A loop histidine on the target, a bacterial protein annotated as calpastatin, is where both helices of a 73-residue minibinder come to rest. Every structure and every effect on binding described here is computed, not measured.

Target sequence: MALQRFIDAQHGIYEVALGEIRTGKKRTHWMWFIFPQLKGLAHSATAQFYGIRDLHEAKSYLQHPVLGKRLREITDVLNNLPNDNAHEIFGHPDDLKLHSCLTLFAEIDEATDAVFKKALTRFFNGRADPQTLRLLYGT

Starting binder: SDEDDEPDSAFGGYSDRQQMQMIKDHIAGLQKELAAGKLSKEEREDAIKLIKTLKKQLALYKQAKAIERAENQ

Here is the predicted structure of the unmutated complex.
Amino acid sequence: MALQRFIDAQHGIYEVALGEIRTGKKRTHWMWFIFPQLKGLAHSATAQFYGIRDLHEAKSYLQHPVLGKRLREITDVLNNLPNDNAHEIFGHPDDLKLHSCLTLFAEIDEATDAVFKKALTRFFNGRADPQTLRLLYGT
Amino acid sequence: SDEDDEPDSAFGGYSDRQQMQMIKDHIAGLQKELAAGKLSKEEREDAIKLIKTLKKQLALYKQAKAIERAENQ
């Protein structure tokens, strides 16, 4: 699956997701393709289809002129919300999906504003998701 | 039980089938509110847009399942 699957899924839906996050509450069903996670953490058809295969695909995602810009933008909005409780914003289990996504992209993000690391600090006490690291590195 | 009904192992929570049903229920609830005729003009327009969004999200779950079935043949 090429990155086109994310472009297709986000068409007309990214703006909805961004709007919901700006209000401080996820209300509809977009987690898999707006905050993608490493493949292998979840086993549903949707999880497999939108799973990021490896660090190379994660880097390609961030370098993509549309997808990378969107992920940085929505994560920056999260970082500026008054609420720092991921469970209140996303609910269960989407707060855990956020943790996985932020961990994955923080591993390969070289930008000085460090938007994903800031979100890990704000929402998860600076702690990486250990299941994501285990899949990446065998630890 | 069907594999589609099993919770995801890493995150727990709802299967794809359960998620699709939640989306269908949300659509049905909005349709009922529209039919009741008690929404303001702005609320009606928002509900119609939300139904369109939910229907697209439902279609994305169906598409992922169809691709999984093709890959497993």
């Amino acid at each position: 699956m090429a990155l086109q699957r994310f472009i297709d899924a986000q068409h007309g839906i990214y703006e909805v997701a961004l709007g919901e996050i700006r209000t401080g509450k996820k209300r509809t069903h977009w987690m898999w393709f707006i905050f993608p996670q490493l493949k292998g953490l979840a086993h549903s058809a949707t999880a497999q289809f939108y799973g990021i295969r490896d660090l190379h695909e994660a880097k390609s995602y961030l370098q993509h002129p549309v997808l990378g810009k969107r992920l940085r933008e929505i994560t920056d909005v999260l970082n500026n919300l008054p609420n720092d409780n991921a469970h209140e914003i996303f609910g269960h289990p989407d707060d855990l999906k956020l943790h996985s996504c932020l961990t994955l992209f923080a591993e390969i993000d070289e930008a000085t504003d460090a938007v994903f690391k800031k979100a890990l600090t704000r929402f998860f006490n600076g702690r990486a998701d250990p299941q994501t690291l285990r899949l990446l590195y065998g630890t | 039980s069907d594999e589609d009904d099993e919770p995801d192992s890493a995150f727990g929570g709802y299967s794809d089938r359960q998620q699709m049903q939640m989306i269908k229920d949300h659509i049905a609830g909005l349709q009922k509110e529209l039919a009741a005729g008690k929404l303001s003009k702005e609320e009606r327009e928002d509900a119609i847009k939300l139904i369109k969004t939910l229907k697209k999200q439902l279609a994305l779950y169906k598409q992922a399942k169809a691709i999984e079935r093709a890959e497993n043949q």

That histidine is the target's His29. Nearby, the binder's second helix lies along target residues Val16, Ile13, Ala9 and Phe49, while its N-terminal loop reaches a patch around the target's Leu41 and Leu96. All mutations are in the binder, and each mutant is built on the best design so far and compared with it.

What does Gly13Ser do to a loop position that only grazes the target's His92 and Pro93? Predicted binding is essentially unchanged, and glycine stays. The serine finds no lasting partner. Binder residues Ser9 and Ala10 lose their hydrogen bonds to the target's His43 and Leu41, which suggests that those bonds contribute little.

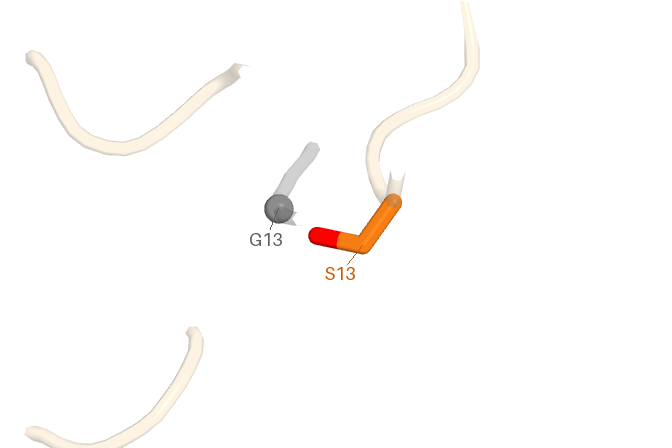
Gly13Ser, with the old binder laid onto the new pose and no target residue near enough to draw; close-ups show old side chains in gray, new ones in orange and target residues in blue. In every panel, a dashed line is a polar contact in that particular model; the text follows the consensus of the predictions, so the two can differ.

How does Ala10Met fare together with Gln19Arg? Ala10 lies against the target's Leu41 and bonds with it backbone to backbone, while Gln19, in the first helix, hydrogen-bonds to the target's His29. Predicted binding is greatly reduced, and the complex cannot be modelled reliably. Either longer side chain might crowd the interface.

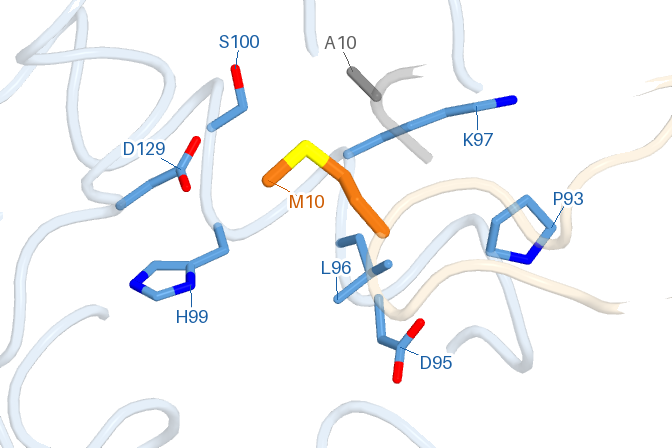
Ala10Met, overlaid on the earlier pose, with target residues Pro93, Leu96, Lys97 and Ser100.

Gln57, in the binder's second helix, rests on the target's His29 and hydrogen-bonds to its backbone and to neighboring Thr28. What follows from Gln57Phe? The mutant is predicted to bind far more weakly, and its placement is uncertain. A phenyl ring can make neither hydrogen bond, which is a likely cause.

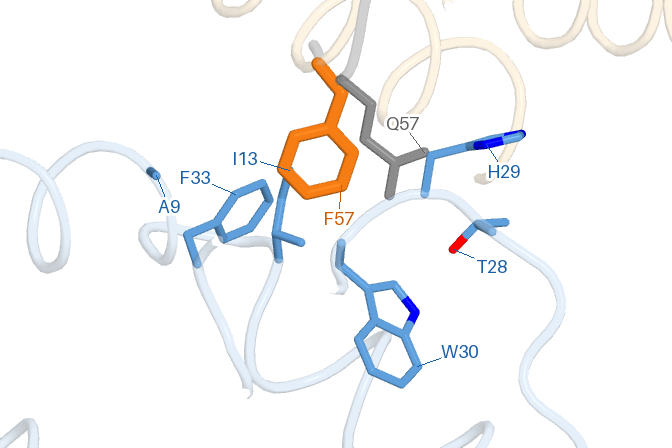
Gln57Phe, overlaid on the earlier pose, with target residues Thr28, His29, Trp30 and Phe33.

What about Gln57His at the same spot, combined with Asp8Met? The binder's loop residue Asp8 touches the target's Ala42 and hydrogen-bonds to its His43 and Ser44. Predicted affinity decreases sharply, leaving no dependable model of the contacts. Histidine is polar but may lack glutamine's geometry, and methionine gives up the carboxylate, so either could be responsible.

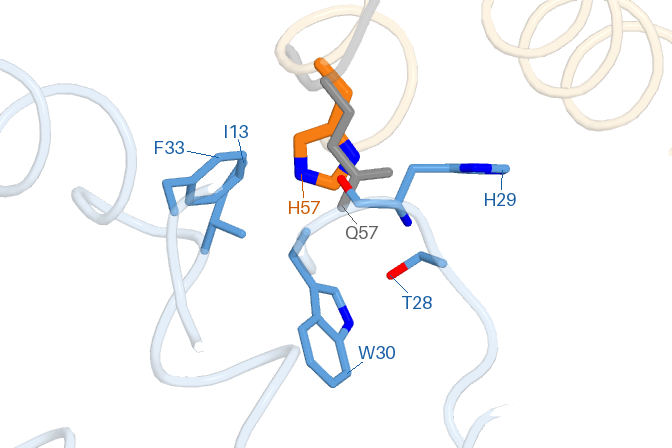
Gln57His, overlaid on the earlier pose, with target residues Thr28, His29 and Trp30.

How does Thr53Trp affect the second helix where the threonine leans on the target's Val16? It is predicted to be strongly deleterious. No clear binding arrangement emerges, but a plausible reading is that an indole needs much more room than this position offers.

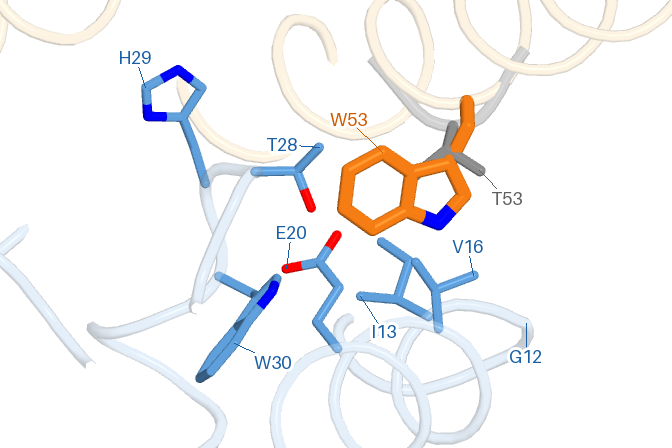
Thr53Trp with target residues Ile13, Val16, Glu20 and Trp30.

One turn along, the binder's Lys56 lies against the target's Ile13 and hydrogen-bonds to the backbone of its His11. What does Lys56Asn do? Predicted binding is reduced. Asparagine only brushes Ile13 and misses the hydrogen bond, and the binder's Ser9 also lets go of the target's His43. Lysine's length probably matters, supplying both a nonpolar stem and a far-reaching amine.

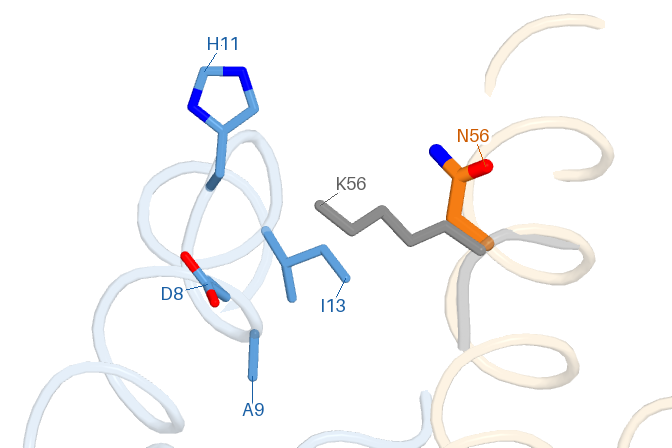
Lys56Asn with target residues Asp8, Ala9, His11 and Ile13.

What happens when Ile23Ser accompanies Leu60Ile? Ile23, in the first helix, touches the target's His29, and Leu60, in the second, meets the target's Ala9 and Phe33. The pair is predicted to be roughly neutral and is not kept. Ser23 hydrogen-bonds to His29, while Ile60 holds Ala9 but loses Phe33. The binder's Tyr61 gains contact with the target's His29, Phe33 and Tyr50, so gains may offset losses.

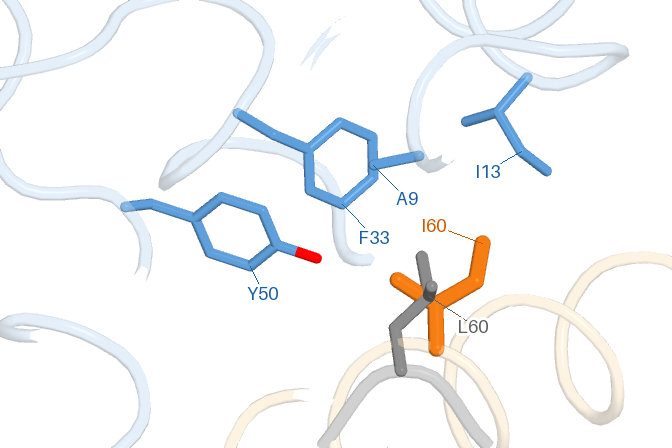
Leu60Ile with target residues Ala9, Ile13, Phe33 and Tyr50.

Asp16, in the binder's first helix, hydrogen-bonds to the target's Ser44 and Thr46 and to the backbone of its Ala45 and Thr46. How does Asp16Leu fare with Ala10Thr, which replaces the alanine beside the target's Leu41? Predicted affinity decreases steeply, and the binder has no well-defined position. Aspartate appears to cap the start of a target helix, which leucine cannot do, though Ala10Thr may contribute.

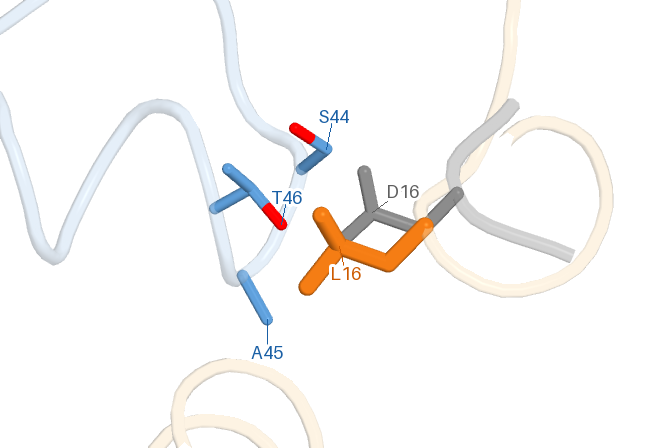
Asp16Leu, overlaid on the earlier pose, with target residues Ser44, Ala45 and Thr46.

What does Leu60Phe do where the leucine meets the target's Ala9 and Phe33? This mutant is predicted to bind much more weakly, with no trustworthy picture of its contacts. Since isoleucine is tolerated here, at least alongside Ile23Ser, the space seems to suit an aliphatic side chain better than a larger ring.

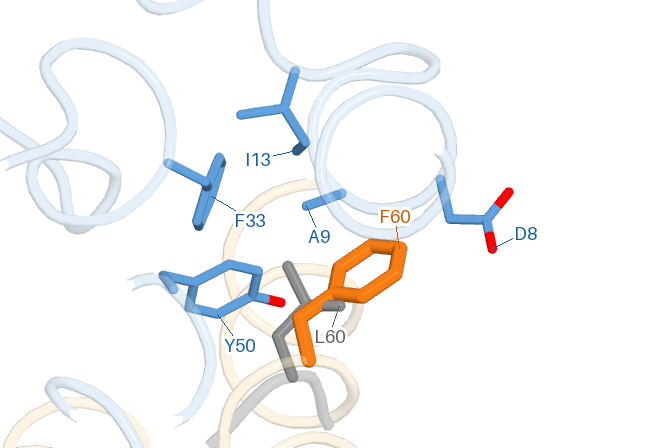
Leu60Phe with target residues Ala9, Ile13, Phe33 and Tyr50.

How do Ile23Thr and Ile67Phe act together? The first isoleucine contacts the target's His29, and the other, late in the second helix, sits against the target's Phe49. Predicted binding is reduced, and the modelled arrangement is doubtful. Serine's tolerance at position 23 hints that the new ring is the trouble, but neither mutation is tested alone.

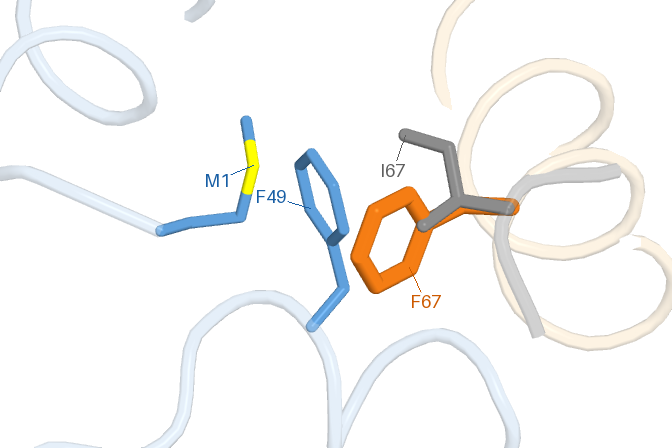
Ile67Phe with target residues Met1 and Phe49.

The binder's loop residue Phe11 nestles among the target's Trp32, Gln37, Leu41, Ala42, Leu96, Lys97 and Ser100. What comes of Phe11Ser plus Ile67Val, which shortens the side chain on the target's Phe49? The combination is predicted to be highly deleterious, and no convincing complex forms in the model. Serine would leave a largely nonpolar pocket empty, probably the greater cost, although the two effects are not separated.

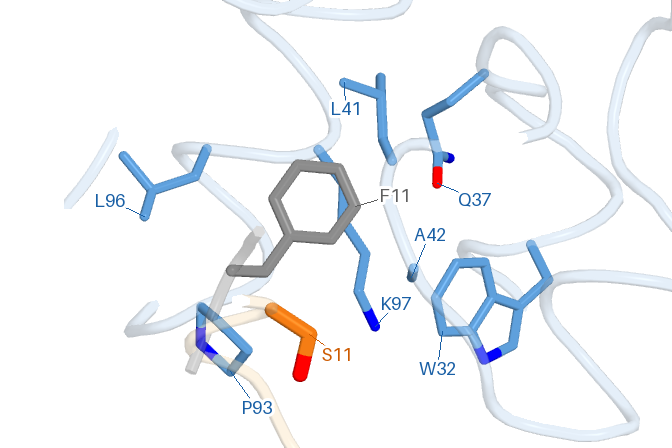
Phe11Ser, overlaid on the earlier pose, with target residues Trp32, Gln37, Leu41 and Leu96.

What if Leu50Phe joins Leu60Phe on the second helix? Leu50 only skims the target's Thr28, whereas Leu60 contacts its Ala9 and Phe33. Predicted binding is severely reduced, and the new contacts cannot be read with confidence. Leu60Phe alone causes a large drop, so this shows only that Leu50Phe does not rescue it.

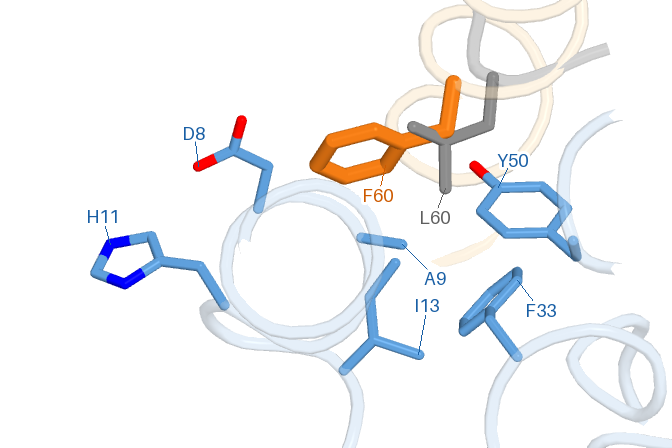
Leu60Phe in the double mutant, with target residues Ala9, His11, Ile13 and Phe33.

His26, in the binder's first helix, makes only glancing contact with the target's Arg27. Does His26Phe matter? Predicted affinity decreases greatly, and the binder's placement becomes unreliable. So faint a contact does not explain so large an effect.

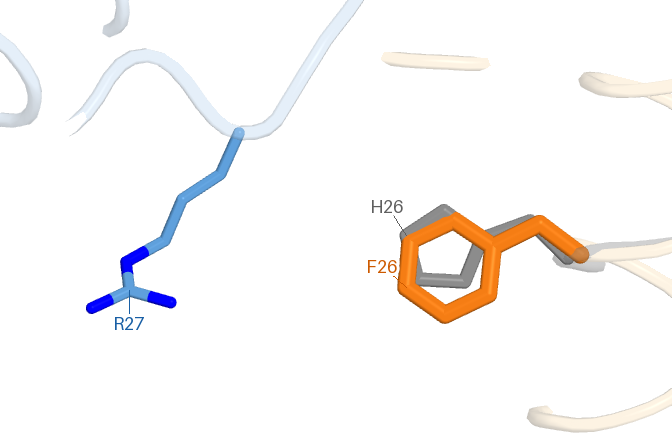
His26Phe, overlaid on the earlier pose, with target residue Arg27.

What does Asp16Gly do on its own, opposite the aspartate's target partners Ser44, Ala45 and Thr46? The mutant is predicted to bind far more weakly and has no settled pose. This isolates position 16 as important. Loss of the hydrogen bonds is the likely reason, and glycine may also loosen the binder's helix.

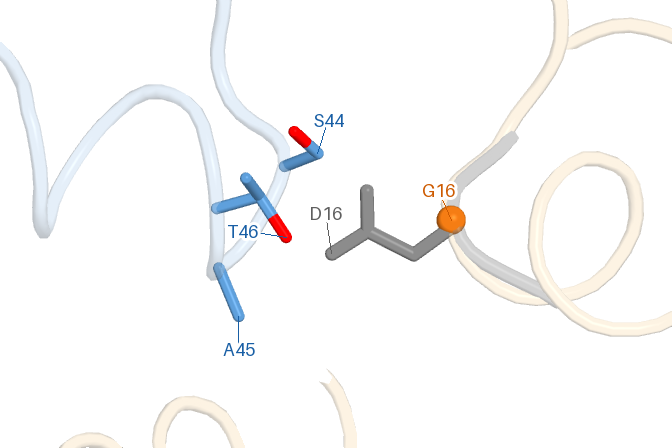
Asp16Gly, overlaid on the earlier pose, with target residues Ser44, Ala45 and Thr46.

How does the second helix take Leu54Phe, at a leucine that rests on the target's Thr28? The mutation is predicted to be strongly deleterious. The structure is too uncertain to show why, but a rigid ring may hold the helix away from the target loop carrying Thr28 and His29.

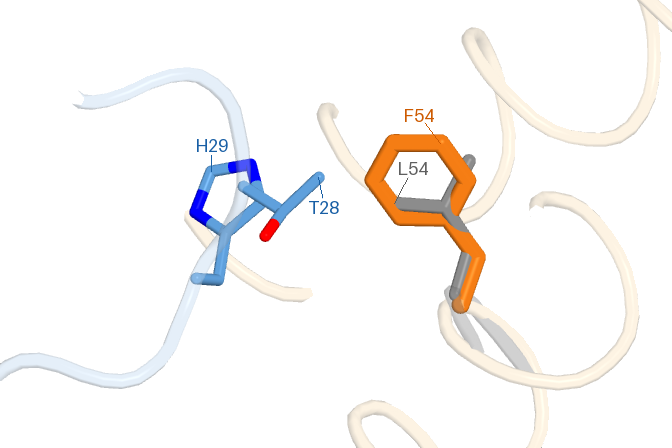
Leu54Phe with target residues Thr28 and His29.

What results from Asp16Trp with Lys56Gln? The aspartate bonds to the target's Ser44 to Thr46 stretch, and the lysine reaches its His11 and Ile13. Predicted binding is greatly reduced, without a credible bound structure. Every replacement of Asp16 removes the carboxylate, which offers a common explanation, though shortening Lys56 may add to the loss.

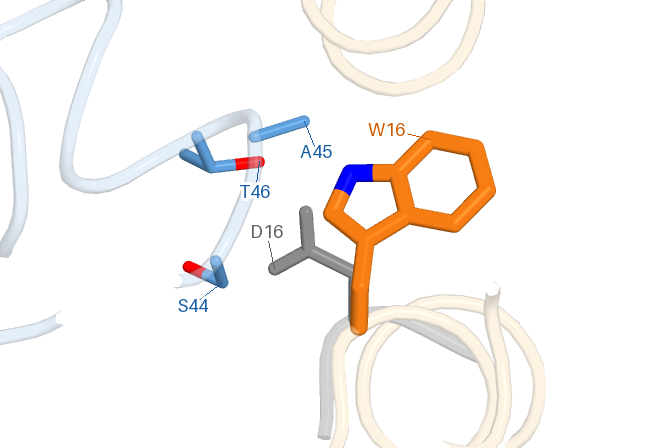
Asp16Trp, overlaid on the earlier pose, with target residues Ser44, Ala45 and Thr46.

Near the end of the binder's second helix, Glu68 touches the target's Ala45. What is the effect of Glu68Val? Predicted binding is improved, and this mutant becomes the best design so far. Valine keeps Ala45 and adds the target's Gln48 and Phe49. A compact hydrophobic side chain probably suits this mostly nonpolar helix face better than a charged one.

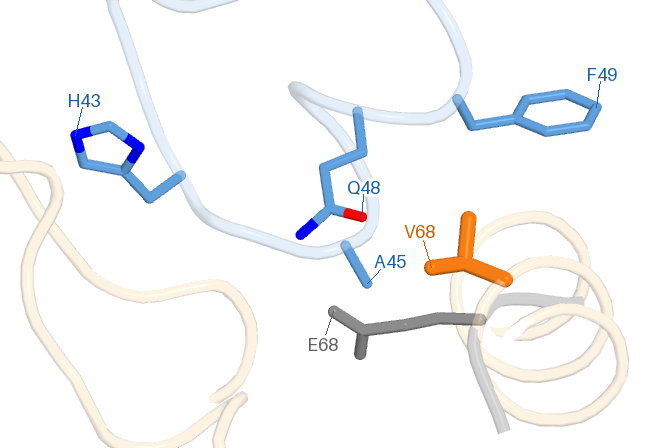
Glu68Val with target residues His43, Ala45, Gln48 and Phe49.

With Val68 in place, what do Glu6Val and Leu50Thr do? Glu6, in the loop, has no regular target partner, and Leu50 scarcely reaches the target's Thr28. Predicted affinity increases, and both mutations are carried forward. Val6 also lacks a steady partner, but Thr50 hydrogen-bonds to the target's Arg27.

Elsewhere, the binder's Gln19 gains packing against the target's Trp32. Its Asp16 now packs against the target's Ser44 and Ala45 instead of Thr46 and loses the hydrogen bond to Ser44, while its Ser9 loses the one to the target's His43. The new bond to Arg27 is a plausible source of the gain, but neither mutation can be credited alone.

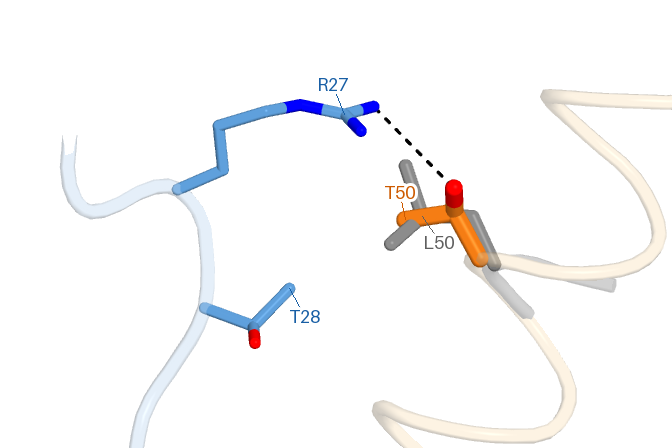
Leu50Thr with target residues Arg27 and Thr28.

What does the charge reversal Glu45Lys do at a second-helix position with no persistent target contact? Predicted binding is about unchanged, so glutamate stays. Lysine finds no stable partner either, presumably because the position lies outside the interface.

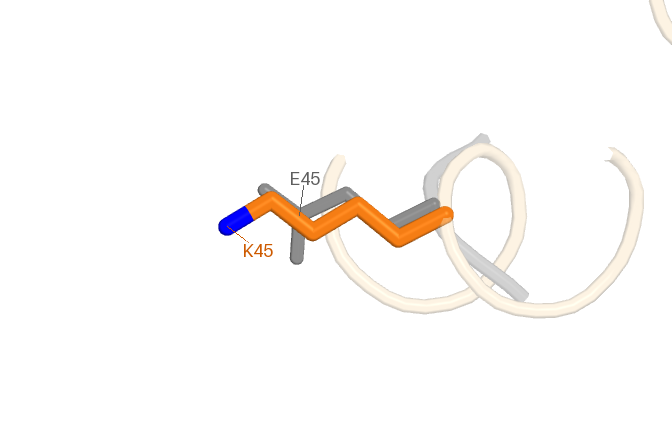
Glu45Lys, with no target residue close enough to draw.

The best design overall carries Glu6Val, Leu50Thr and Glu68Val. It is predicted to bind far more tightly than the starting binder, and its interface is modelled with confidence.

Final binder: SDEDDVPDSAFGGYSDRQQMQMIKDHIAGLQKELAAGKLSKEEREDAIKTIKTLKKQLALYKQAKAIVRAENQ

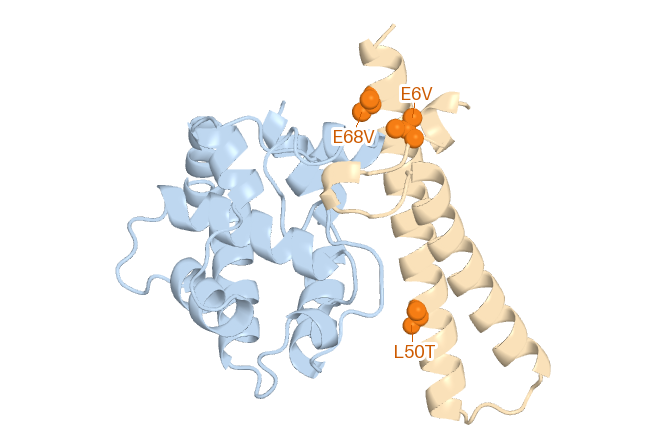
The whole final complex, with the target in pale blue, the binder in pale orange and side chains that differ from the start as orange spheres.

The predictions favor a binder with well-placed polar groups: Asp16 at the start of the target helix bearing Ala45 and Thr46, and Gln57 against the target's Thr28 and His29. Single mutations support both, as well as the long Lys56 across the target's Ile13. Aromatic Phe11 in the pocket by the target's Leu41 and Leu96 appears to be another anchor, though it is replaced only in a double mutant.

Along the binder's second helix, the predictions favor side chains of modest size: Thr53 on the target's Val16, Leu54 on its Thr28, Leu60 on its Ala9 and Phe33, and Ile67 and Val68 on its Phe49. The target's Arg27 seems to welcome polar partners, and in the final model it takes a hydrogen bond from the binder's Thr50 and a salt bridge from its Asp46.

The changes to avoid are removing the polar anchors and adding aromatic bulk to the helical contact face. Tryptophan at binder position 53, or phenylalanine at 26, 54, 57 or 60, is each enough to reduce predicted binding greatly. The predicted gains come with the anchors kept and compact side chains at the edges of the site, polar beside the target's Arg27 and nonpolar beside its Phe49.